# A nanobody against a streptococcal cytidylyltransferase

The target is a Streptococcus protein of the acylneuraminate cytidylyltransferase family. Its modelled site combines helices and neighbouring loops, and the binder is a 125-residue nanobody.

Target sequence: MRVAIIPMRSGSKGVPHKNIRMIGGKPLACYTIDLALECQLFDEIVISTDSENYISLLTSYYRDKLLYVKRPIDLATDTSTMVETILHVFSERRYSLDTNFIAFQVTSPLRSVSFIRDFSNSWSDKYDACITVKPFDRNLSLVAPLLQNGLFHLPKLDNTKTNRQSQGMIYYPDGSMWMSTVGKFMKNQSFYTSTTFGYLSPEWSRYDVDTELDLFIVEQLMRRANESNRDRYSTNEQESNEIG

Starting nanobody: QVQLQESGGGLVQAGGSLRLSCTTSGFTSMIKNVSWFRQAPGEEREFVGAIIVRFGSTYYADSVKGRFTISRDNAKNTFYLQMNSLKTEDTAVYYCAAREGTELGKHIDLVKTYWGQGTQVTVSS

Here is the predicted structure of the unmutated complex.
């Protein structure tokens, strides 16, 4: 049994009601939900939300294809964690310990069916979790907070370790997808252990939405993909109905 | 310094009850989750149950569901595991674990787990 868990809190500070904001002709969250349905990997698709309005909207689009877990307001705050959200879903749905799950952030809308399928197929019982990652192409020794007073203080530099060649290739969780089993997640209450597998996201899939500018950029990327597909399918119309 | 201390373990007959306590101290932020684990000799540590501290929501392993209950005191620094209808299979060292959640970026939850020393529970037939 495999379950999709899709958190959709209503409170967002960067973009009001970000998860249901219209982009490219449909709500942001629907790009993720449509793919979760299309890939046919999930016995249940669970929406975790605090918002009756989101439930009503998604019911109008999907009818009975989704399951809803209503979050208490206190689990939908800026300090709420993904771990707390997932544990709440488990407390409401009562899955077996061997149930596999994938948690999705709807703010990574540029996925494909093959990406989700390949990520799901990376699962092995030797892992505690699988996560999606992307390359980090900055020098870590040049990273510091910008202080409230505007000061920028680099840590004391070790000159033998300040170039990218001395770091090697490094990677960063991209926040697109997380996978585990109920039993392993209850045991660890984390996706990050010594046996966490990092799945490298396809380059096209590495964009996420936080700001109005991100929405615009992602919408332009969607339009360009549609134009490329239309141009390709104009020369071969038999393939025009692929790729979501 | 973060410390967890279990107490209340002991010997009890099958069918009996026992209440374990986990006293927490030294946390600099709110404890997000408290969990109970158990370990029998020669076995791996097994999840027993958890409480989401903010909401009191509880989750239990199938082996203890309906028999065990997790709760918190009014002072909010002690957590309890009430164990009813005990079986010989419940014999183990019981550990509490407390978790602080930190988001290290918009997509990452990191959870630091603090463990108690354990308390022995022995259920005789």
């Amino acid at each position: 049994m495999r379950v999709a868990i899709i958190p959709m809190r209503s409170g967002s500070k960067g973009v009001p009601h970000k998860n249901i904001r219209m982009i490219g002709g449909k709500p942001l969250a629907c790009y993720t939900i449509d793919l979760a349905l299309e890939c046919q990997l999930f016995d249940e698709i669970v929406i975790s939300t605090d918002s009756e309005n989101y439930i009503s909207l998604l019911t109008s689009y999907y009818r009975d294809k989704l399951l809803y877990v209503k979050r208490p307001i206190d689990l939908a705050t800026d300090t709420s964690t993904m771990v707390e959200t997932i544990l709440h879903v488990f407390s409401e749905r009562r899955y077996s310990l061997d149930t596999n799950f994938i948690a999705f952030q709807v703010t990574s809308p540029l996925r494909s069916v093959s990406f989700i399928r390949d990520f799901s197929n990376s699962w092995s019982d030797k892992y505690d979790a699988c996560i999606t990652v992307k390359p980090f192409d900055r020098n870590l020794s040049l990273v510091a907070p910008l202080l409230q007073n505007g000061l920028f203080h680099l840590p004391k530099l070790d000159n033998t370790k300040t170039n990218r060649q001395s770091q090697g290739m490094i990677y960063y969780p991209d926040g697109s997808m997380w996978m585990s089993t109920v039993g392993k997640f209850m045991k660890n209450q984390s996706f990050y252990t010594s046996t966490t597998f990092g799945y490298l996201s396809p380059e096209w899939s590495r964009y996420d939405v936080d700001t109005e500018l991100d929405l615009f950029i992602v919408e332009q990327l969607m339009r360009r993909a549609n134009e490329s597909n239309r141009d390709r399918y104009s020369t071969n119309e038999q393939e025009s109905n692929e790729i979501g | 310094q973060v410390q967890l201390q279990e107490s209340g373990g002991g010997l009890v007959q099958a069918g009996g009850s026992l209440r374990l306590s986990c006293t927490t101290s030294g946390f600099t932020s709110m404890i997000k989750n408290v969990s109970w684990f158990r370990q029998a000799p020669g076995e791996e540590r097994e999840f027993v149950g958890a409480i989401i501290v903010r909401f009191g929501s509880t989750y239990y392993a199938d082996s203890v569901k309906g028999r065990f209950t997790i709760s918190r005191d009014n002072a909010k620094n002690t957590f309890y595991l009430q164990m009813n209808s005990l079986k010989t299979e419940d014999t183990a060292v019981y550990y509490c674990a407390a978790r602080e959640g930190t988001e290290l970026g918009k997509h990452i939850d990191l959870v630091k787990t603090y463990w108690g020393q354990g308390t022995q529970v022995t259920v005789s037939s």

All structures and binding outcomes here are predictions, with no experimental measurements behind them. Numbering is sequential along each chain and follows no antibody scheme.

## CDR3 and CDR2 in the starting pose

Problem: Does the D109G candidate bind better or worse than the starting design?

Solution: Worse; predicted binding drops. Binder Asp109, in CDR3, rests against target Thr81 and Met82 and hydrogen-bonds to the backbone of Met82 and Val83. Glycine yields no reliable pose, suggesting that the starting design depends on these contacts.

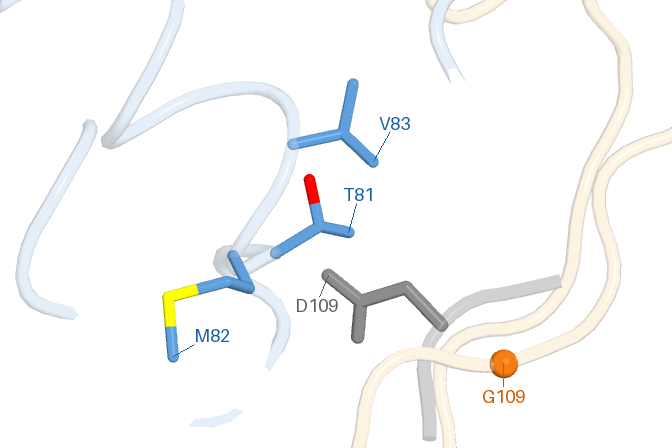
D109G beside target Thr81, Met82 and Val83, with the old side chain gray, the new residue orange and the target blue. Only one of the repeated predictions is pictured each time, with dashes for its possible hydrogen bonds; some don't hold up in repeat predictions, and the text doesn't count them.

Problem: How does binding shift, if at all, with H107V?

Solution: The prediction shifts downward. Binder His107, in CDR3, lies against target Asp174 and Gly175 and hydrogen-bonds to Asp208. Valine cannot make that bond, which may explain its uncertain pose.

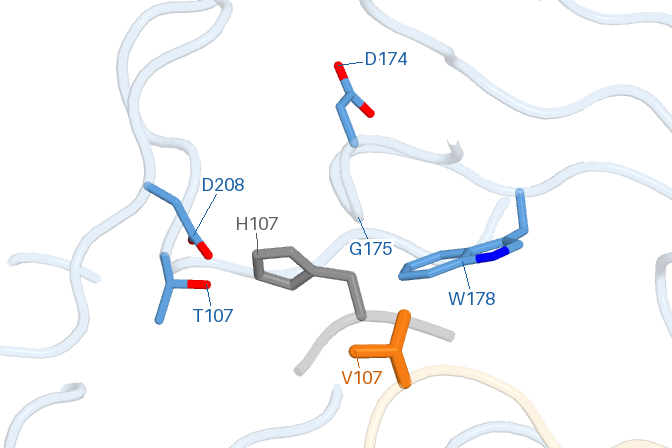
H107V near target Asp174, Gly175 and Asp208.

Problem: What happens when the binder carries K106S?

Solution: Binding is expected to deteriorate. Binder Lys106 forms salt bridges from CDR3 to target Asp208 and Asp210. Short, neutral serine gives no dependable pose, plausibly because this acidic loop loses its positive partner.

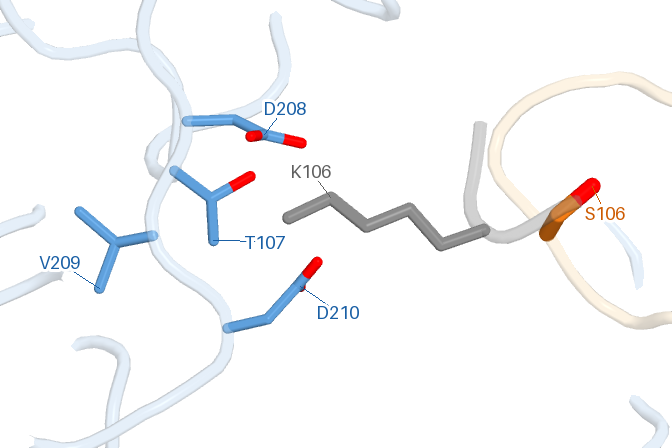
K106S near target Asp208 and Asp210.

Problem: Would an F55T candidate bind better or worse?

Solution: Worse; computed binding falls. Binder Phe55, in CDR2, leans on target loop residues Asp74 and Leu75. Threonine leaves the pose unresolved, perhaps because it offers too little nonpolar surface.

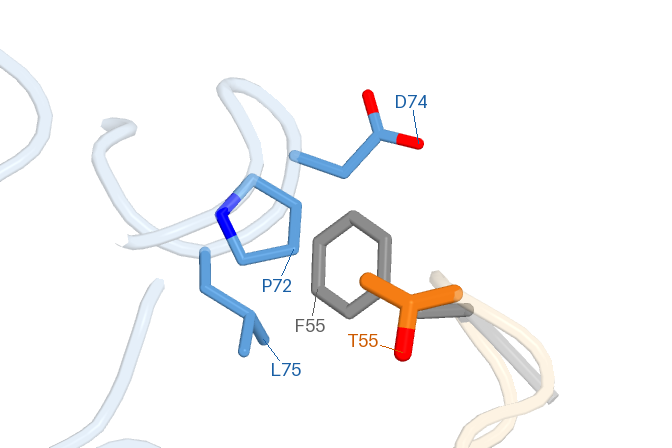
F55T beside target Pro72, Asp74 and Leu75.

Problem: Which way, if any, does I108L move binding?

Solution: Downward, as modelled. Binder Ile108, in CDR3, nestles against target Pro173 and Tyr192. Leucine is similarly hydrophobic but gives no trustworthy pose, so side-chain shape seems to matter.

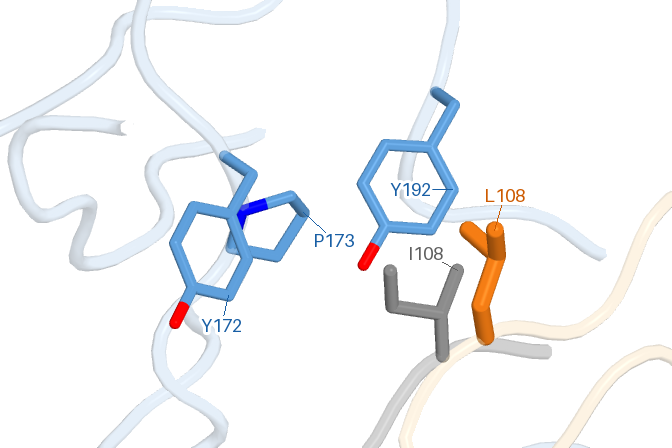
I108L with target Pro173 and Tyr192.

Problem: What does H107L do to binding?

Solution: Predicted binding weakens, and no convincing pose emerges. Like valine, leucine lacks histidine's flat ring and cannot hydrogen-bond to target Asp208. Either loss could be responsible.

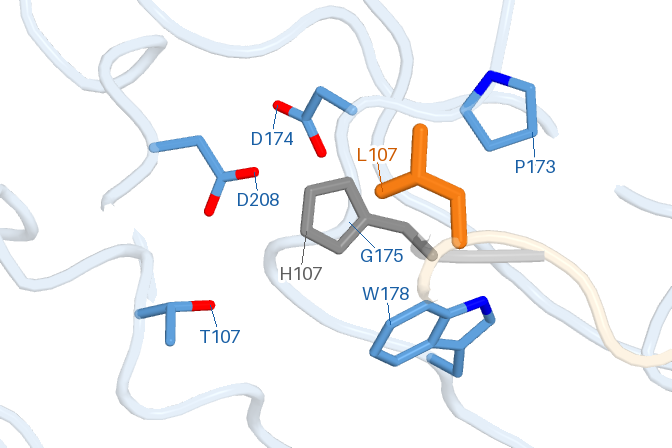
H107L among target Asp174, Gly175, Trp178 and Asp208.

Problem: Is D109V a better or worse candidate to order?

Solution: Worse; expected binding drops. Valine cannot accept the hydrogen bonds that aspartate takes from the target backbone at Met82 and Val83, and the binder is no longer reliably placed. Its bulk apparently cannot compensate in this design.

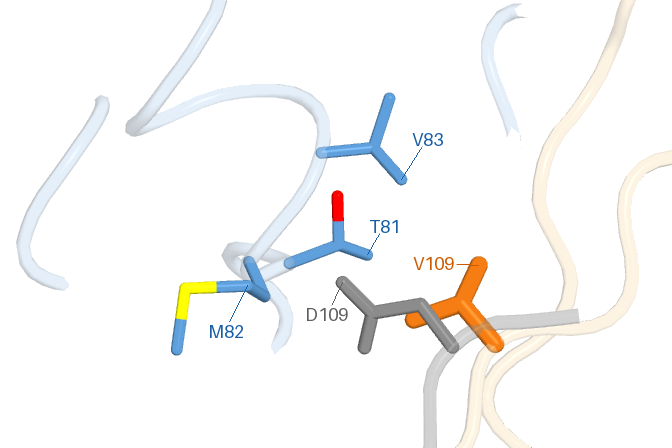
D109V beside target Thr81, Met82 and Val83.

Problem: Does binding shift with I108T?

Solution: It is predicted to shift downward, with no settled pose. Threonine branches like isoleucine but is smaller and polar, probably a poorer match for target Pro173 and Tyr192. The starting nanobody remains the best design so far.

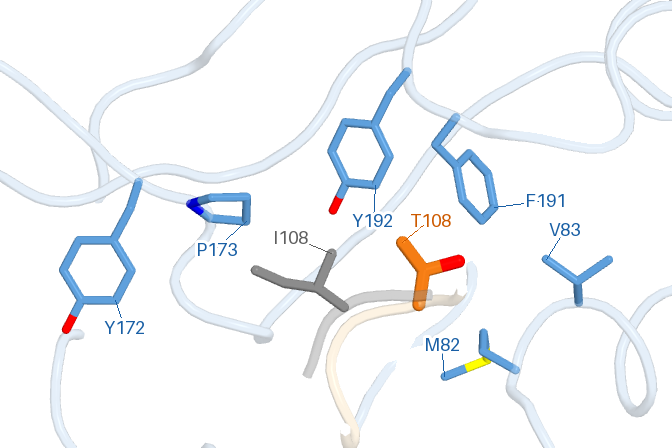
I108T near target Pro173, Phe191 and Tyr192.

## CDR1 and CDR2 around the target helices

Problem: What happens to binding with N33T?

Solution: Predicted binding improves greatly, and the mutation is carried forward. Binder Asn33, in CDR1, only grazes target Leu87 and Gln189, whereas threonine both hydrogen-bonds to Gln189 and packs against it.

Its compact, branched side chain may seat the binder better, since contacts also appear elsewhere. Binder Arg54 meets target Leu75, binder Ser57 hydrogen-bonds to target Ser91, and binder Val111 reaches target Gln189.

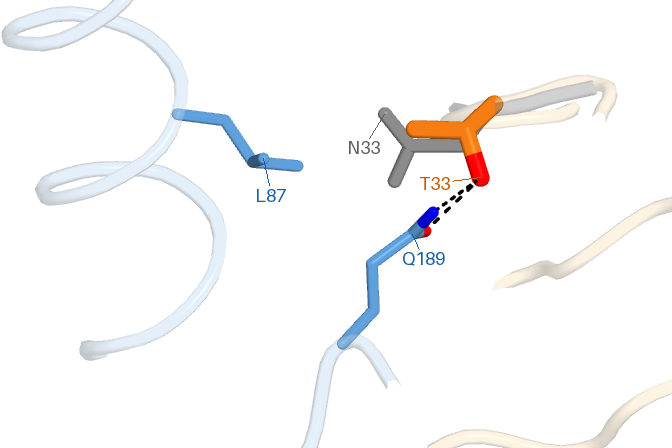
N33T with target Leu87 and Gln189, the old binder laid onto the new pose.

Problem: Does adding F55I give better or worse binding than N33T alone?

Solution: Far better in the prediction, making N33T/F55I the best design so far. In the N33T pose, binder Phe55 lies against target His88 and Ser91. Isoleucine keeps His88 and reaches Pro72 and Leu75, suggesting that a branched hydrophobe fits better between the target's loop and helix.

Hydrogen bonds also form from binder Ser35 to target Gln189 and from binder Arg54 to the target Asp74 backbone. Losses include a salt bridge between binder Lys32 and target Glu84.

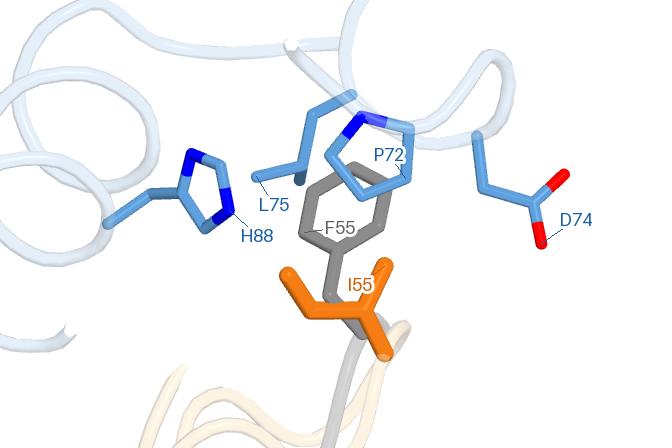
F55I with target Pro72, Leu75 and His88, the old binder laid onto the new pose.

Problem: How, if at all, does S57Y shift binding?

Solution: Computed binding shifts sharply downward. Binder Ser57, in CDR2, now only brushes target His88 and Ser91. Tyrosine presses against Ser91, but binder Tyr59 loses its hold on target Phe90, Ser91 and the Tyr95 backbone. The added ring may displace its neighbour, a cost that new contacts with target Lys187 and Gln189 apparently cannot repay.

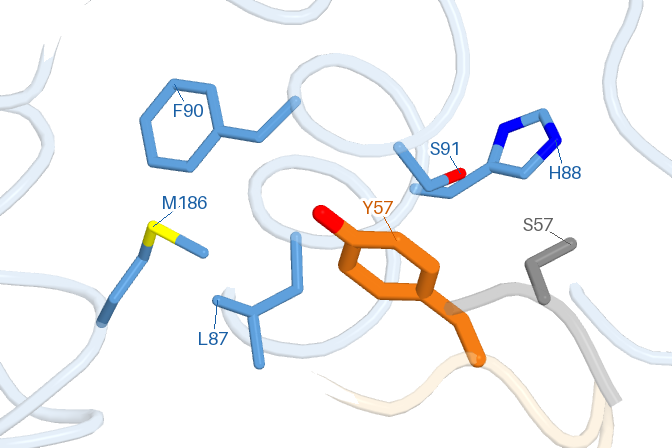
S57Y beside target His88, Phe90 and Ser91.

## CDR3 near target Val83 and CDR2 near target Phe90

Problem: What happens when the binder carries G101I?

Solution: Binding is predicted to improve, so N33T/F55I/G101I becomes the best design so far. Binder Gly101, in CDR3, scarcely reaches target Thr81. Isoleucine packs against both Thr81 and Val83, probably covering nonpolar surface that glycine leaves open.

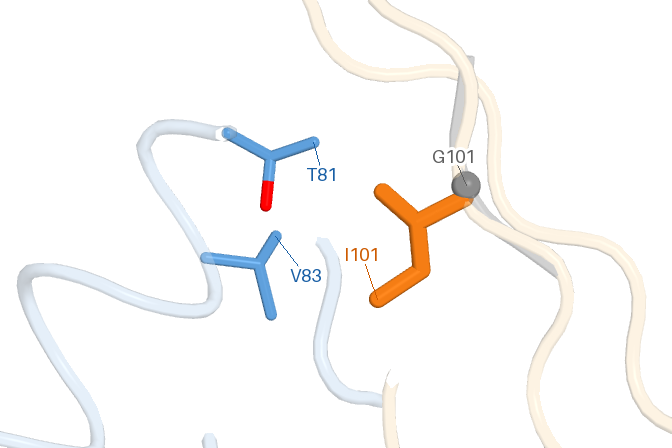
G101I beside target Thr81 and Val83.

Problem: Does a D109S candidate bind better or worse than the best design so far?

Solution: Neither; predicted binding is about the same, and aspartate stays. Serine gives up the backbone hydrogen bonds to target Met82 and Val83 and only skims Val83, Ser190 and Tyr192. Binder Glu103 may compensate, as it now contacts target Thr81 and hydrogen-bonds to the Met82 backbone.

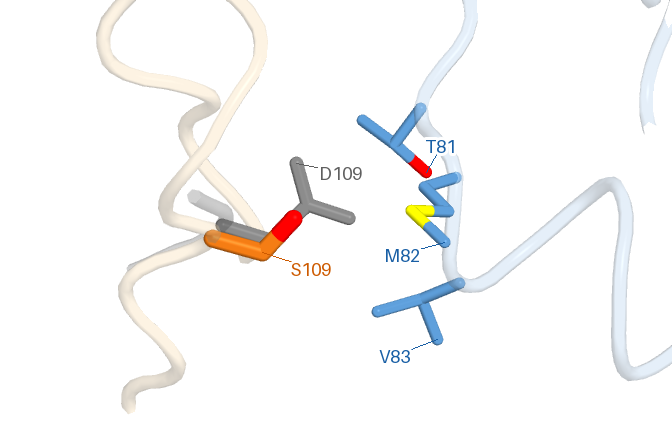
D109S near target Thr81, Met82 and Val83.

Problem: What shift, if any, follows I101N?

Solution: Modelled binding falls steeply. Asparagine touches target Thr81 and Val83 just as isoleucine does. Binder Thr33 loses its packing against target Gln189, while binder Asp109 gains packing against target Met82. These contacts hardly explain so large a drop, though burying a polar amide beside valine may be costly.

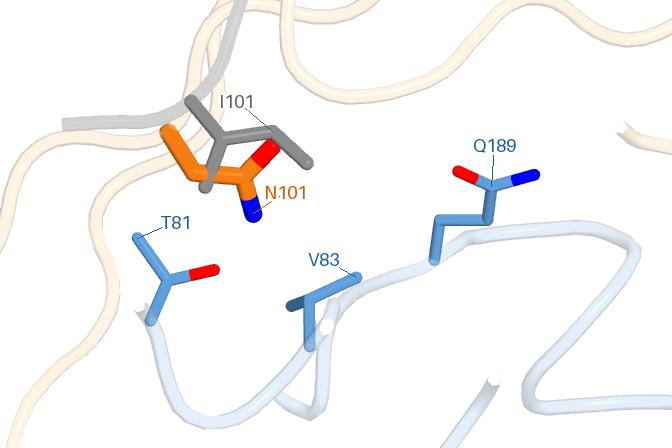
I101N with target Thr81, Val83 and Gln189.

Problem: What becomes of binding with Y59S?

Solution: It is expected to stay level, and the mutation is not kept. Binder Tyr59, in CDR2, covers target Phe90, Ser91, Leu97, Val182 and Met186 and hydrogen-bonds to the Tyr95 backbone. Serine retains Met186 and bonds to the Ser91 backbone. Binder Lys65 takes over the bond to target Tyr95 and binder Phe47 meets target Lys187, perhaps offsetting the missing ring.

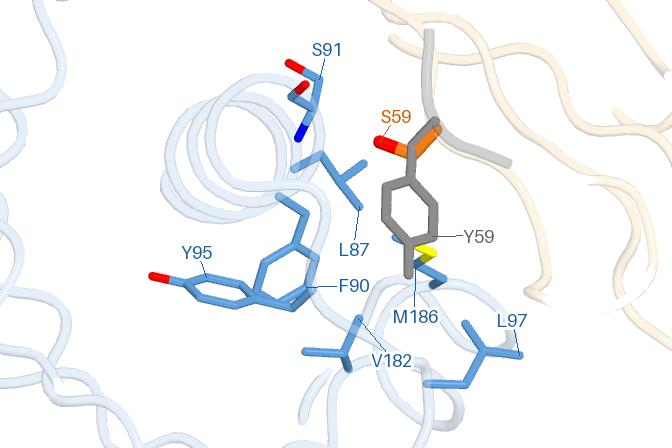
Y59S among target Phe90, Ser91, Tyr95 and Met186.

Problem: Would D109F be a better or worse candidate to order?

Solution: Neither; computed binding is about the same, so aspartate remains. Phenylalanine trades the backbone hydrogen bonds for packing against target Val83, Ser190, Phe191 and Tyr192, while binder Ile108 loses contact with Tyr192. The exchanges seem to balance. Glycine and valine are tested only in the starting design, so this tolerance could reflect either the side chain or the improved background.

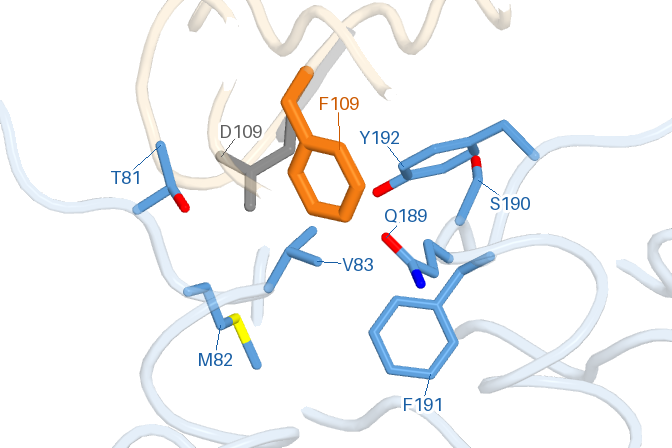
D109F near target Val83, Ser190, Phe191 and Tyr192.

## The whole interface

The best design overall is N33T/F55I/G101I. It has a confidently modelled interface and is predicted to bind far better than the start.

Final sequence: QVQLQESGGGLVQAGGSLRLSCTTSGFTSMIKTVSWFRQAPGEEREFVGAIIVRIGSTYYADSVKGRFTISRDNAKNTFYLQMNSLKTEDTAVYYCAAREITELGKHIDLVKTYWGQGTQVTVSS

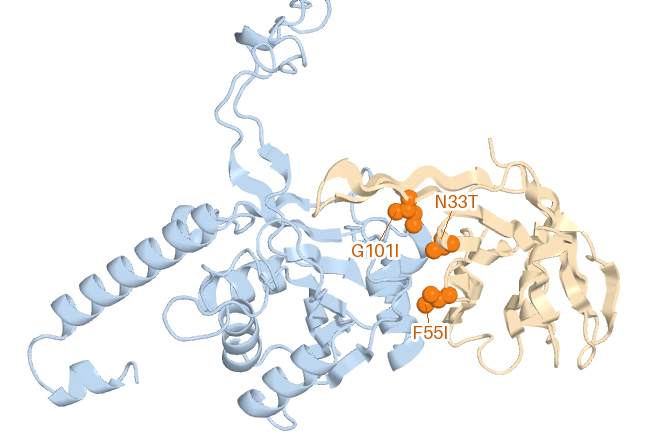
The final complex, with the target pale blue, the binder pale orange and the side chains of N33T/F55I/G101I as orange spheres.

The predictions favor threonine at binder position 33 to engage target Gln189, isoleucine at 55 against target Pro72, Leu75 and His88, and isoleucine at 101 over target Thr81 and Val83.

They also favor keeping three binder residues tested only in the starting design. Lys106 supplies positive charge to target Asp208 and Asp210, and Ile108 fits target Pro173 and Tyr192. His107 offers a polar ring, which in the final model rests against target Gln105 and Trp178.

In the improved binder, position 59 tolerates serine and position 109 tolerates serine or phenylalanine, without predicted gain. The predictions disfavor a bulky ring at 57 and a polar amide at 101. In the starting background, they also argue against threonine at 55, serine at 106, aliphatic residues at 107, leucine or threonine at 108, and glycine or valine at 109.